# Nanobody variants against a GatB/YqeY domain-containing protein

The target was a GatB/YqeY domain-containing protein.

Target sequence: MTLREKLNAAVKDAMRAKEQRKLSTLRLILAAVKDRDIVRRTESDERDDDLIISEIMARMIKQRHDSIKAYEEGGRLELAEKEREEIDIISAFLPRQLGDEEIETACQAVVDELEATALKDIGRCMAVLKERHVGQMDFAKASQKVKAILST

Starting nanobody sequence: EVQVVESGGGLVQPGGSLRLSCAASGFTSTTRIEMFGWYRQAPGNQHERVAIIFSDGDTPYPDSVKGRFTISRDNAKNTGYLQMNSLKSEDTAVYYCAADPDFADEDDYWGQGTQVTVSS

In silico complex, binder last:
């Protein structure tokens, strides 16, 4: 099943189970997917659908982490908890996060595959890493590791 | 044949109000409109989502649009509405309605748009 199909099925399940927080969160994901679909109609974008949807969900999670920081700093702990609940719902559709060693292994593999030899090659390496590992990888860490590999 | 027709646009002064309507027709009795959505496009910009409403009345949209615009629907008439209050010049755009029977998987149905112009 594609991510789109999983999200649609989850909406229907949440409606039947009357899980309102989950239903609203899933609908926000699908609204963002629809916004991206509209843009794709006017632009050539041949990337895989699951990749694009995973990027949307990862961005939604990052936004909620930022909101949690703001709510906790402002003493709005109940709102921070709502954001955490939404992160849990979204994260259920994303794959397991890569640890530091797995990130380094993936970075080395891409450097080797593309025959990258210099810092000018970082963009090519990062594009492949982002395509393969969206939703699984801290790309700030990956960028640092690619730079370290290419600097030696 | 499915049709979506917007109405209610026009010229209004800043601070004014408009109510947009979105009439959807041609759906079979077994096809429910799951979502009505309002989108807008100003010249030189991409489409922007304004508000969406689901068949159960849920309106999950970001807080940035909350407070001035209210989306609603009448399921018996297959009609969606956008109440726009406290209008600003930045709201000038063509407003499009989308009616979507299966929100994620099928082609949605769009109207031709209605112009909203906010000018002194």
């Amino acid at each position: 099943m594609t991510l789109r199909e999983k999200l649609n099925a989850a909406v229907k399940d949440a409606m039947r189970a009357k899980e309102q927080r989950k239903l609203s969160t899933l609908r926000l994901i699908l609204a963002a997917v629809k916004d991206r679909d509209i843009v794709r109609r006017t632009e050539s974008d041949e990337r895989d659908d699951d990749l694009i949807i995973s990027e949307i969900m990862a961005r939604m999670i990052k936004q909620r982490h930022d909101s949690i920081k703001a709510y906790e700093e402002g003493g709005r702990l109940e709102l921070a908890e709502k954001e955490r609940e939404e992160i849990d719902i979204i994260s259920a559709f994303l794959p397991r996060q890569l640890g530091d060693e797995e990130i380094e292994t993936a970075c080395q593999a891409v450097v080797d595959e593309l025959e990258a030899t210099a810092l000018k090659d970082i963009g090519r390496c990062m594009a492949v890493l982002k395509e393969r590992h969206v939703g699984q990888m801290d790309f700030a860490k990956a960028s640092q590791k690619v730079k370290a590999i290419l600097s030696t | 044949e499915v049709q979506v027709v917007e109405s209610g646009g026009g010229l209004v002064q800043p601070g004014g109000s408009l109510r947009l309507s979105c009439a959807a027709s041609g759906f079979t009795s077994t096809t429910r409109i799951e979502m009505f959505g309002w989108y807008r496009q100003a010249p030189g910009n991409q489409h922007e989502r304004v508000a969406i409403i689901f068949s159960d009345g849920d309106t999950p949209y970001p807080d940035s649009v909350k407070g001035r615009f209210t989306i609603s629907r009448d399921n018996a008439k297959n009609t969606g509405y956008l109440q726009m209050n406290s209008l600003k010049s930045e709201d000038t755009a063509v407003y499009y309605c989308a009616a979507d029977p299966d929100f994620a998987d099928e082609d949605d149905y769009w109207g031709q748009g209605t112009q909203v112009t906010v000018s002194s």

All structures and binding effects here were computed rather than measured, and may be mistaken.

## The CDR loops along the target helices

Step 1 changed D to S at position 105 and E to P at position 106, both in the binder's CDR3 (numbering is sequential along each chain). D105 had hydrogen-bonded to target N8, while E106 had no steady partner. The predicted effect was stronger binding, and this variant became the parent sequence. The pose shifted: P106 rested against target R4, S105 grazed the target, and binder Y39 and D100 gained packing on target D35 and K34, respectively. The new seating may explain the gain, but neither mutation could be credited alone.

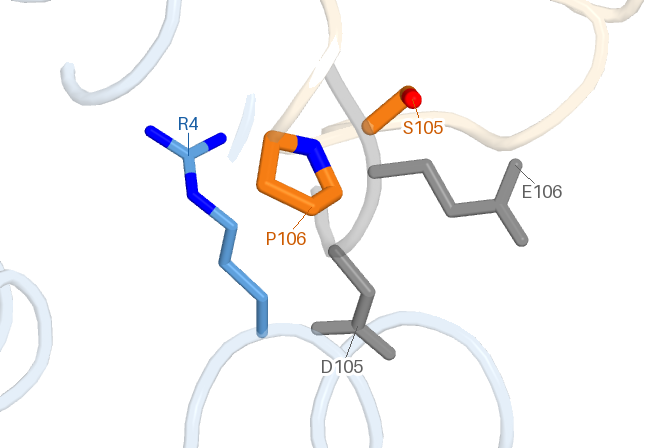
D to S at position 105 and E to P at position 106 near target R4, with the old binder laid onto the new pose, old side chains gray, new ones orange and target residues blue. Dashes in these pictures mark polar contacts in a single prediction; the text goes by what most predictions agree on, which may be fewer bonds.

Step 2 changed M to D at position 35 in CDR1 and D to F at position 58 in CDR2. M35 had packed against target K34, and D58 had brushed target R27. In the prediction, the pair appeared to compromise binding. D35 of the binder formed a salt bridge with target K34, and F58 lay against target S24, R27 and L28. Burying a charge in place of methionine may have cost more than these contacts returned.

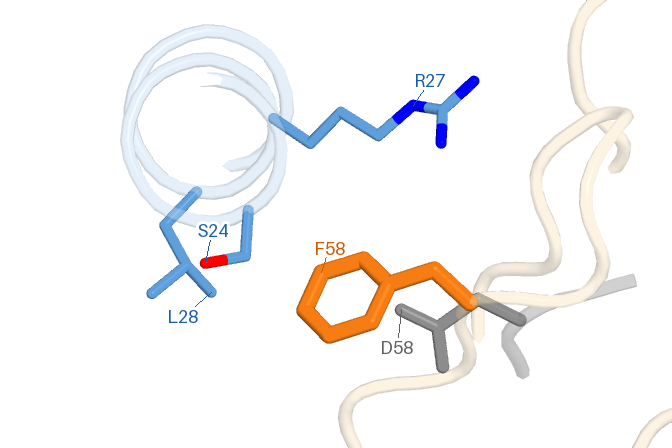
D to F at position 58, with target S24, R27 and L28.

Step 3 changed S to T at position 105, where serine had lightly touched target R4, K34 and D37. In silico, affinity was on par with the parent sequence, which was kept. T105 only grazed R4, so the added methyl group probably had little to engage or obstruct.

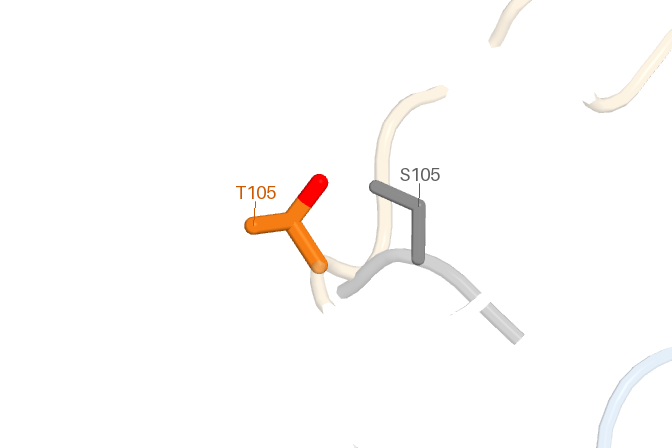
S to T at position 105, with no target residue near enough to draw.

Step 4 changed A to E at position 104 and P to Y at position 106. Both old residues had met target R4, A104 through a backbone hydrogen bond and P106 through packing. Given these mutations, the model expected diminished binding. Y106 spread over target R4, D37 and R40, while E104 only skimmed target R4, E5 and N8. A poorly paired carboxylate near E5, or the loss of proline's rigidity, could have been responsible.

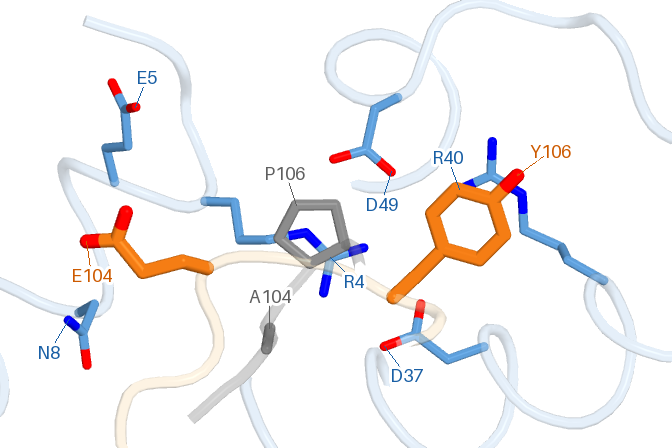
A to E at position 104 and P to Y at position 106, with target R4, E5, N8, D37 and R40.

Step 5 changed F to Y at position 103 and S to Q at position 105. F103 had leaned on target L30, and S105 had made only glancing contacts. Carrying both mutations, the modelled complex appeared less stable than that of the parent sequence. Y103 held no steady contact, and Q105 scarcely reached target R4. Tyrosine's hydroxyl may have fitted poorly beside the nonpolar L30, although the glutamine could also have contributed.

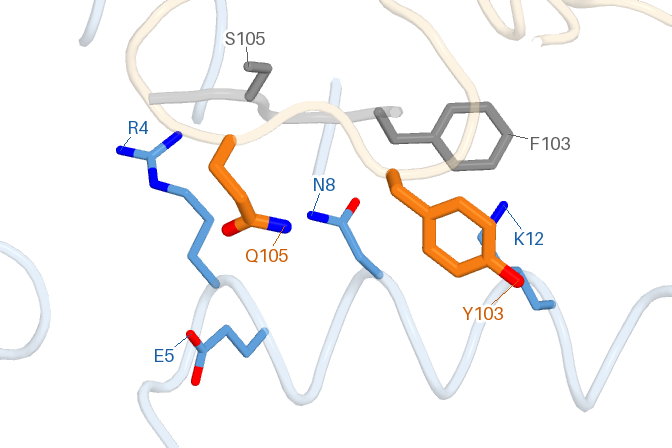
F to Y at position 103 and S to Q at position 105, with target R4, E5, N8 and K12.

## CDR2 and CDR3 around target R27 and L30

Step 6 changed F to T at position 54 in CDR2 and P to E at position 106. F54 had packed against target R27, and P106 against target R4. Set against the parent sequence, the variant was predicted to be a far weaker binder. It could not be placed reliably on the target, leaving no contacts to interpret. Loss of the aromatic surface against R27 was one plausible cause.

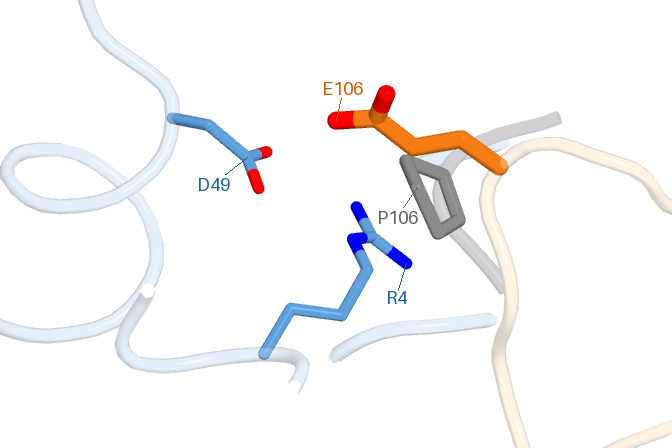
P to E at position 106, with target R4 and D49.

Step 7 changed P to I at position 60, a CDR2 site with no persistent target contact in the parent sequence. Binding was predicted to become stronger, and I60 was carried forward. The isoleucine lightly touched target R27, L28 and A31. The gain belonged to this mutation alone, perhaps because a branched hydrocarbon reached helix surface that proline's compact ring engaged poorly.

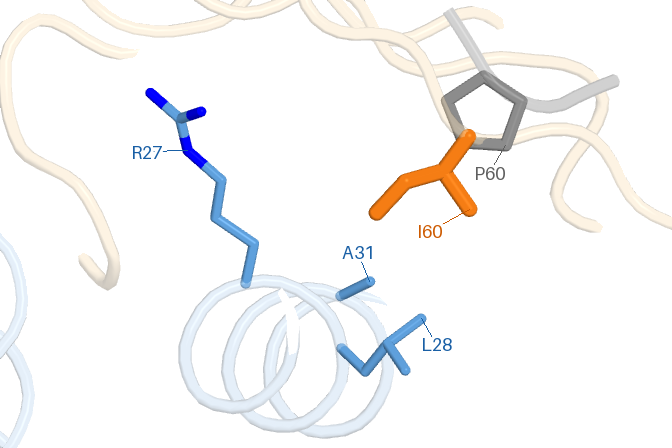
P to I at position 60, with target R27, L28 and A31.

Step 8 changed F to L at position 103 and D to A at position 108, both in CDR3. F103 had packed against target L30 and made a backbone hydrogen bond to target N8, while D108 had lain against target K34 in a salt bridge. By the calculation, the pair appeared neutral, and the parent sequence stayed. L103 made only faint contacts and A108 no steady ones. New packing of binder D56 on target M15, and of binder A104 on target E5 and N8, may have compensated.

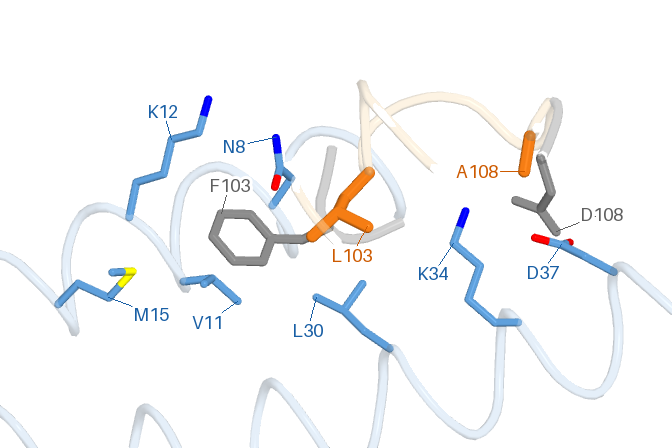
F to L at position 103 and D to A at position 108, with target residues including N8, L30, K34 and D37.

Step 9 changed E to Q at position 34 in CDR1 and D to T at position 56 in CDR2. Binder E34 had brushed target M15 and R27, and D56 had formed a salt bridge with R27. Computed affinity was about level with the parent sequence, and neither mutation was kept. Q34 had no steady partner, but T56 hydrogen-bonded to R27, and binder D58 gained packing there. A neutral polar contact thus seemed able to stand in for the salt bridge.

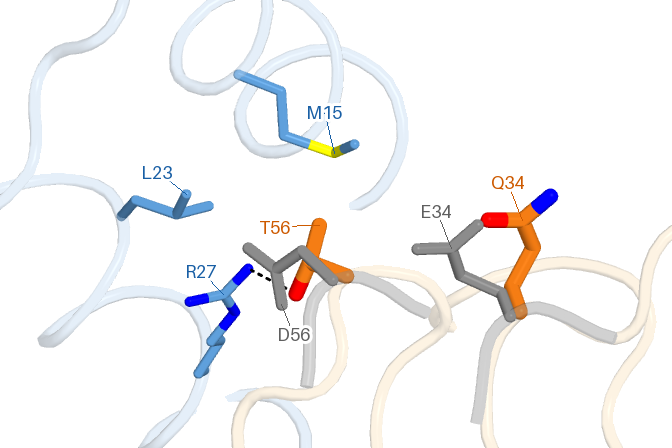
E to Q at position 34 and D to T at position 56, with target M15, L23 and R27.

Step 10 changed D to G at position 56 and I to V at position 60. D56 had paired with target R27, and I60 had grazed target R27, L28 and A31. With these mutations, the model expected greatly diminished binding. G56 hardly met R27, and V60 kept only a slight touch on A31. Unlike threonine, glycine offered no side chain to bond with the arginine, which may have mattered alongside valine's shorter reach.

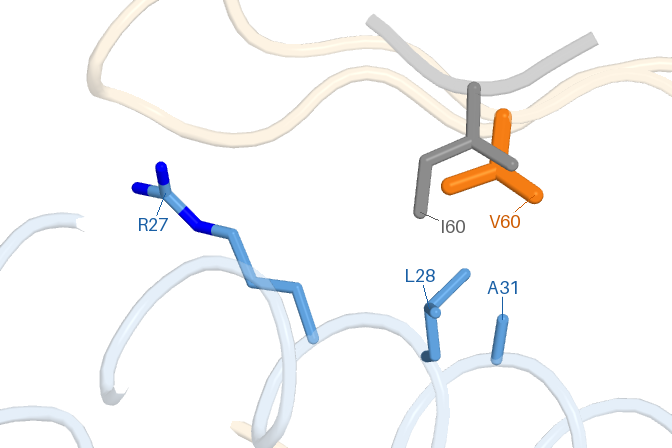
I to V at position 60, with target R27, L28 and A31.

## CDR3 beside target N8, V11 and K12

Step 11 changed F to H at position 103 and P to E at position 106. F103 had contacted target L30 and, through its backbone, target N8; P106 had rested on target R4. With both mutations, the predicted complex appeared more stable, and the variant became the parent sequence.

H103 kept the old contacts, added packing on target V11 and R27, and hydrogen-bonded to R27. Binder D102 gained a salt bridge with target K12. E106 still packed against R4, though near the like charge of target D49. Histidine's ability to both pack and hydrogen-bond was a plausible explanation, but was not tested alone. The tolerance of E106 here also pointed toward position 54 as the trouble in step 6.

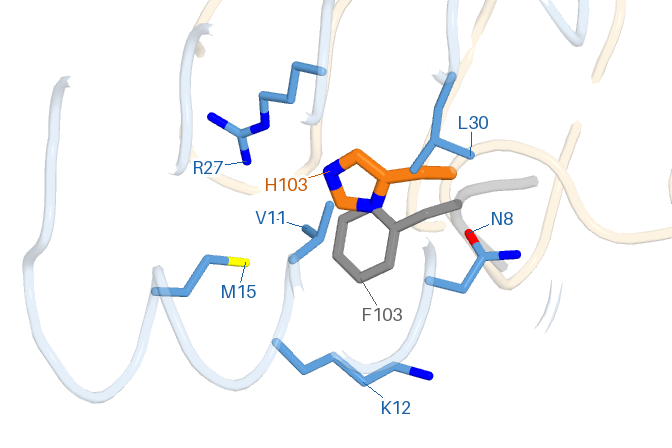
F to H at position 103, with target N8, V11, K12, M15, R27 and L30.

Step 12 changed D to E at position 102 and D to S at position 108. D102 had packed against target N8 and formed a salt bridge with target K12, while D108 had paired with target K34, close to the acidic target D37. Compared with the parent sequence, the variant was a weaker binder in the model. E102 only brushed K12, S108 held K34 by a hydrogen bond, and binder H103 lost its contacts with target V11 and R27. Since removing D108 had been tolerated in step 8, the longer glutamate may have been what unsettled the loop.

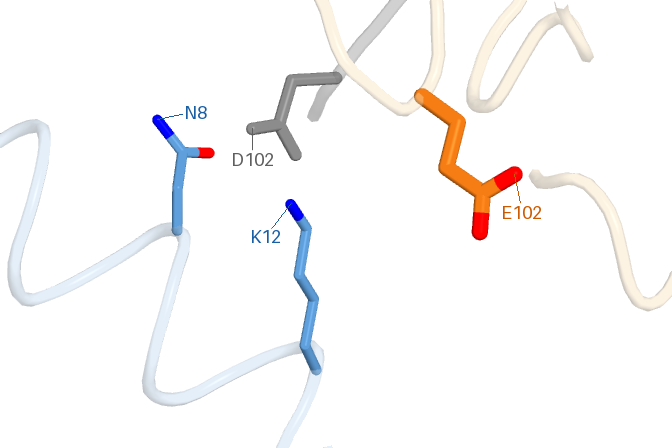
D to E at position 102, with target N8 and K12.

Step 13 changed H to F at position 103 and A to L at position 104. H103 had engaged target N8, V11, R27 and L30, while A104 had touched L30 and made backbone hydrogen bonds to target R4 and N8. The predicted effect was weaker binding. F103 packed against target V11, K12, M15 and L30 but left R27. L104 reached target V33 and K34 but lost the bond to N8. The extra nonpolar contact apparently did not repay the lost hydrogen bonds.

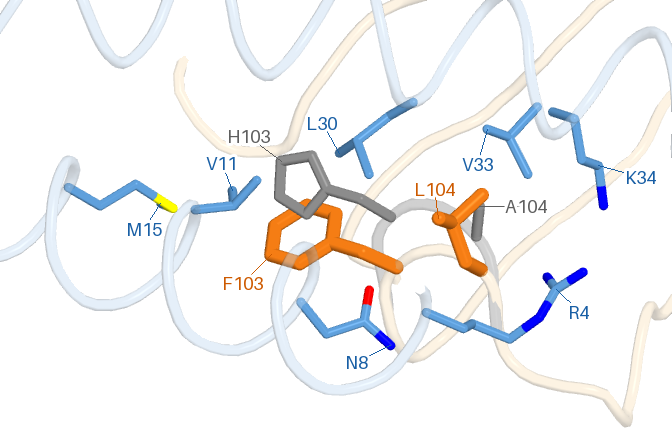
H to F at position 103 and A to L at position 104, with target R4, N8, V11, M15, L30, V33 and K34.

## CDR2 against target R27 and L28

Step 14 changed D to F at position 56 and I to V at position 60. D56 had formed its salt bridge with target R27, and I60 had by now settled against target R27 and L28. In the prediction, the pair appeared to compromise binding severely. F56 lay on target V11, M15, L23 and R27, V60 traded L28 for target A31, and binder H103 lost its hold on R27. Stripping polar partners from the arginine probably hurt, but V60 was shared with step 10 and could have contributed to both large losses.

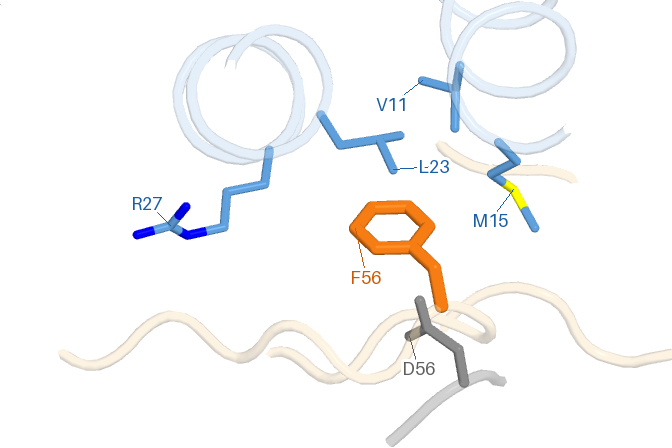
D to F at position 56, with target V11, M15, L23 and R27.

Step 15 changed F to H at position 54 and I to P at position 60. Both old residues had packed against target R27, and I60 also against target L28. In silico, affinity declined sharply relative to the parent sequence. H54 still rested on R27, whereas P60 had no steady contact. Reversing step 7 likely explained part of the loss, and the smaller, more polar ring at position 54 may have added to it.

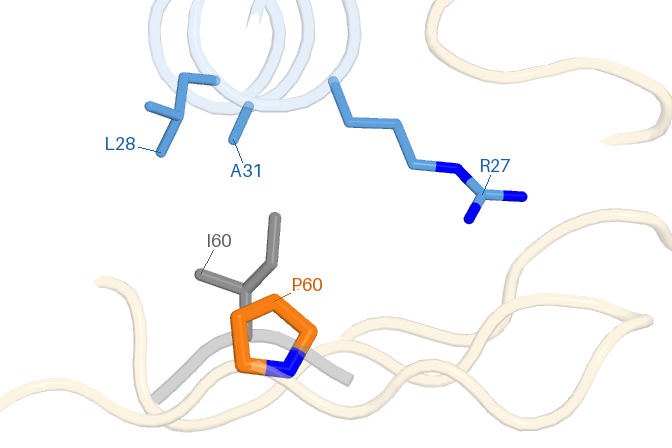
I to P at position 60, with target R27, L28 and A31.

## The whole interface

The best design was the variant from step 11, predicted to bind far better than the start. It carried P to I at position 60, F to H at position 103 and D to S at position 105, with position 106 back at glutamate.

Final sequence: EVQVVESGGGLVQPGGSLRLSCAASGFTSTTRIEMFGWYRQAPGNQHERVAIIFSDGDTIYPDSVKGRFTISRDNAKNTGYLQMNSLKSEDTAVYYCAADPDHASEDDYWGQGTQVTVSS

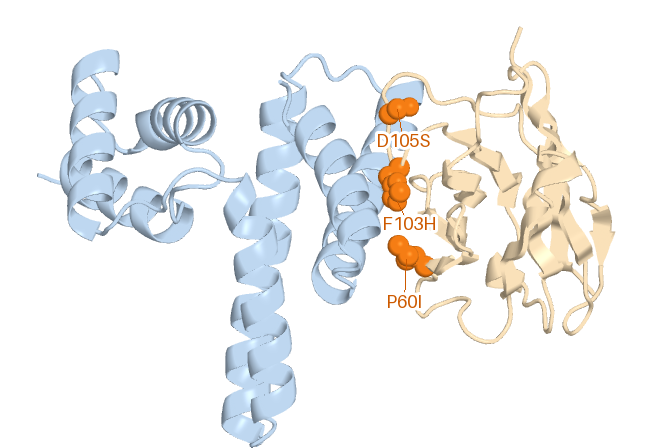
The final complex, with the target pale blue, the binder pale orange and side chains that differ from the start as orange spheres.

The predictions favored a binder that surrounded target R27 with both polar partners and packing: salt bridges from E34, D56 and D58, a phenyl ring at position 54, and a histidine at 103 that also reached target V11 and L30. At position 60 they favored isoleucine against target R27 and L28, the only gain traced to a single mutation.

In CDR3, they favored aspartate at position 102 for target K12, a small alanine at 104 with backbone bonds to target R4 and N8, and serine or threonine at 105. Position 106 accepted proline or glutamate. Target K34 was held by binder M35, D100 and D108, although D108 seemed dispensable in one pairing. Framework residues Y39, H47 and W110 covered target I38, and binder R49 paired with target D35, but none of these four was varied.

The predictions disfavored variants that replaced F54, combined valine at 60 with loss of the polar side chain at 56, or enlarged A104, though each warning came from paired mutations. Added bulk repeatedly brought new contacts without better predicted binding, so the model favored preserving the polar contacts to target R27, N8 and K12 over simply covering more surface.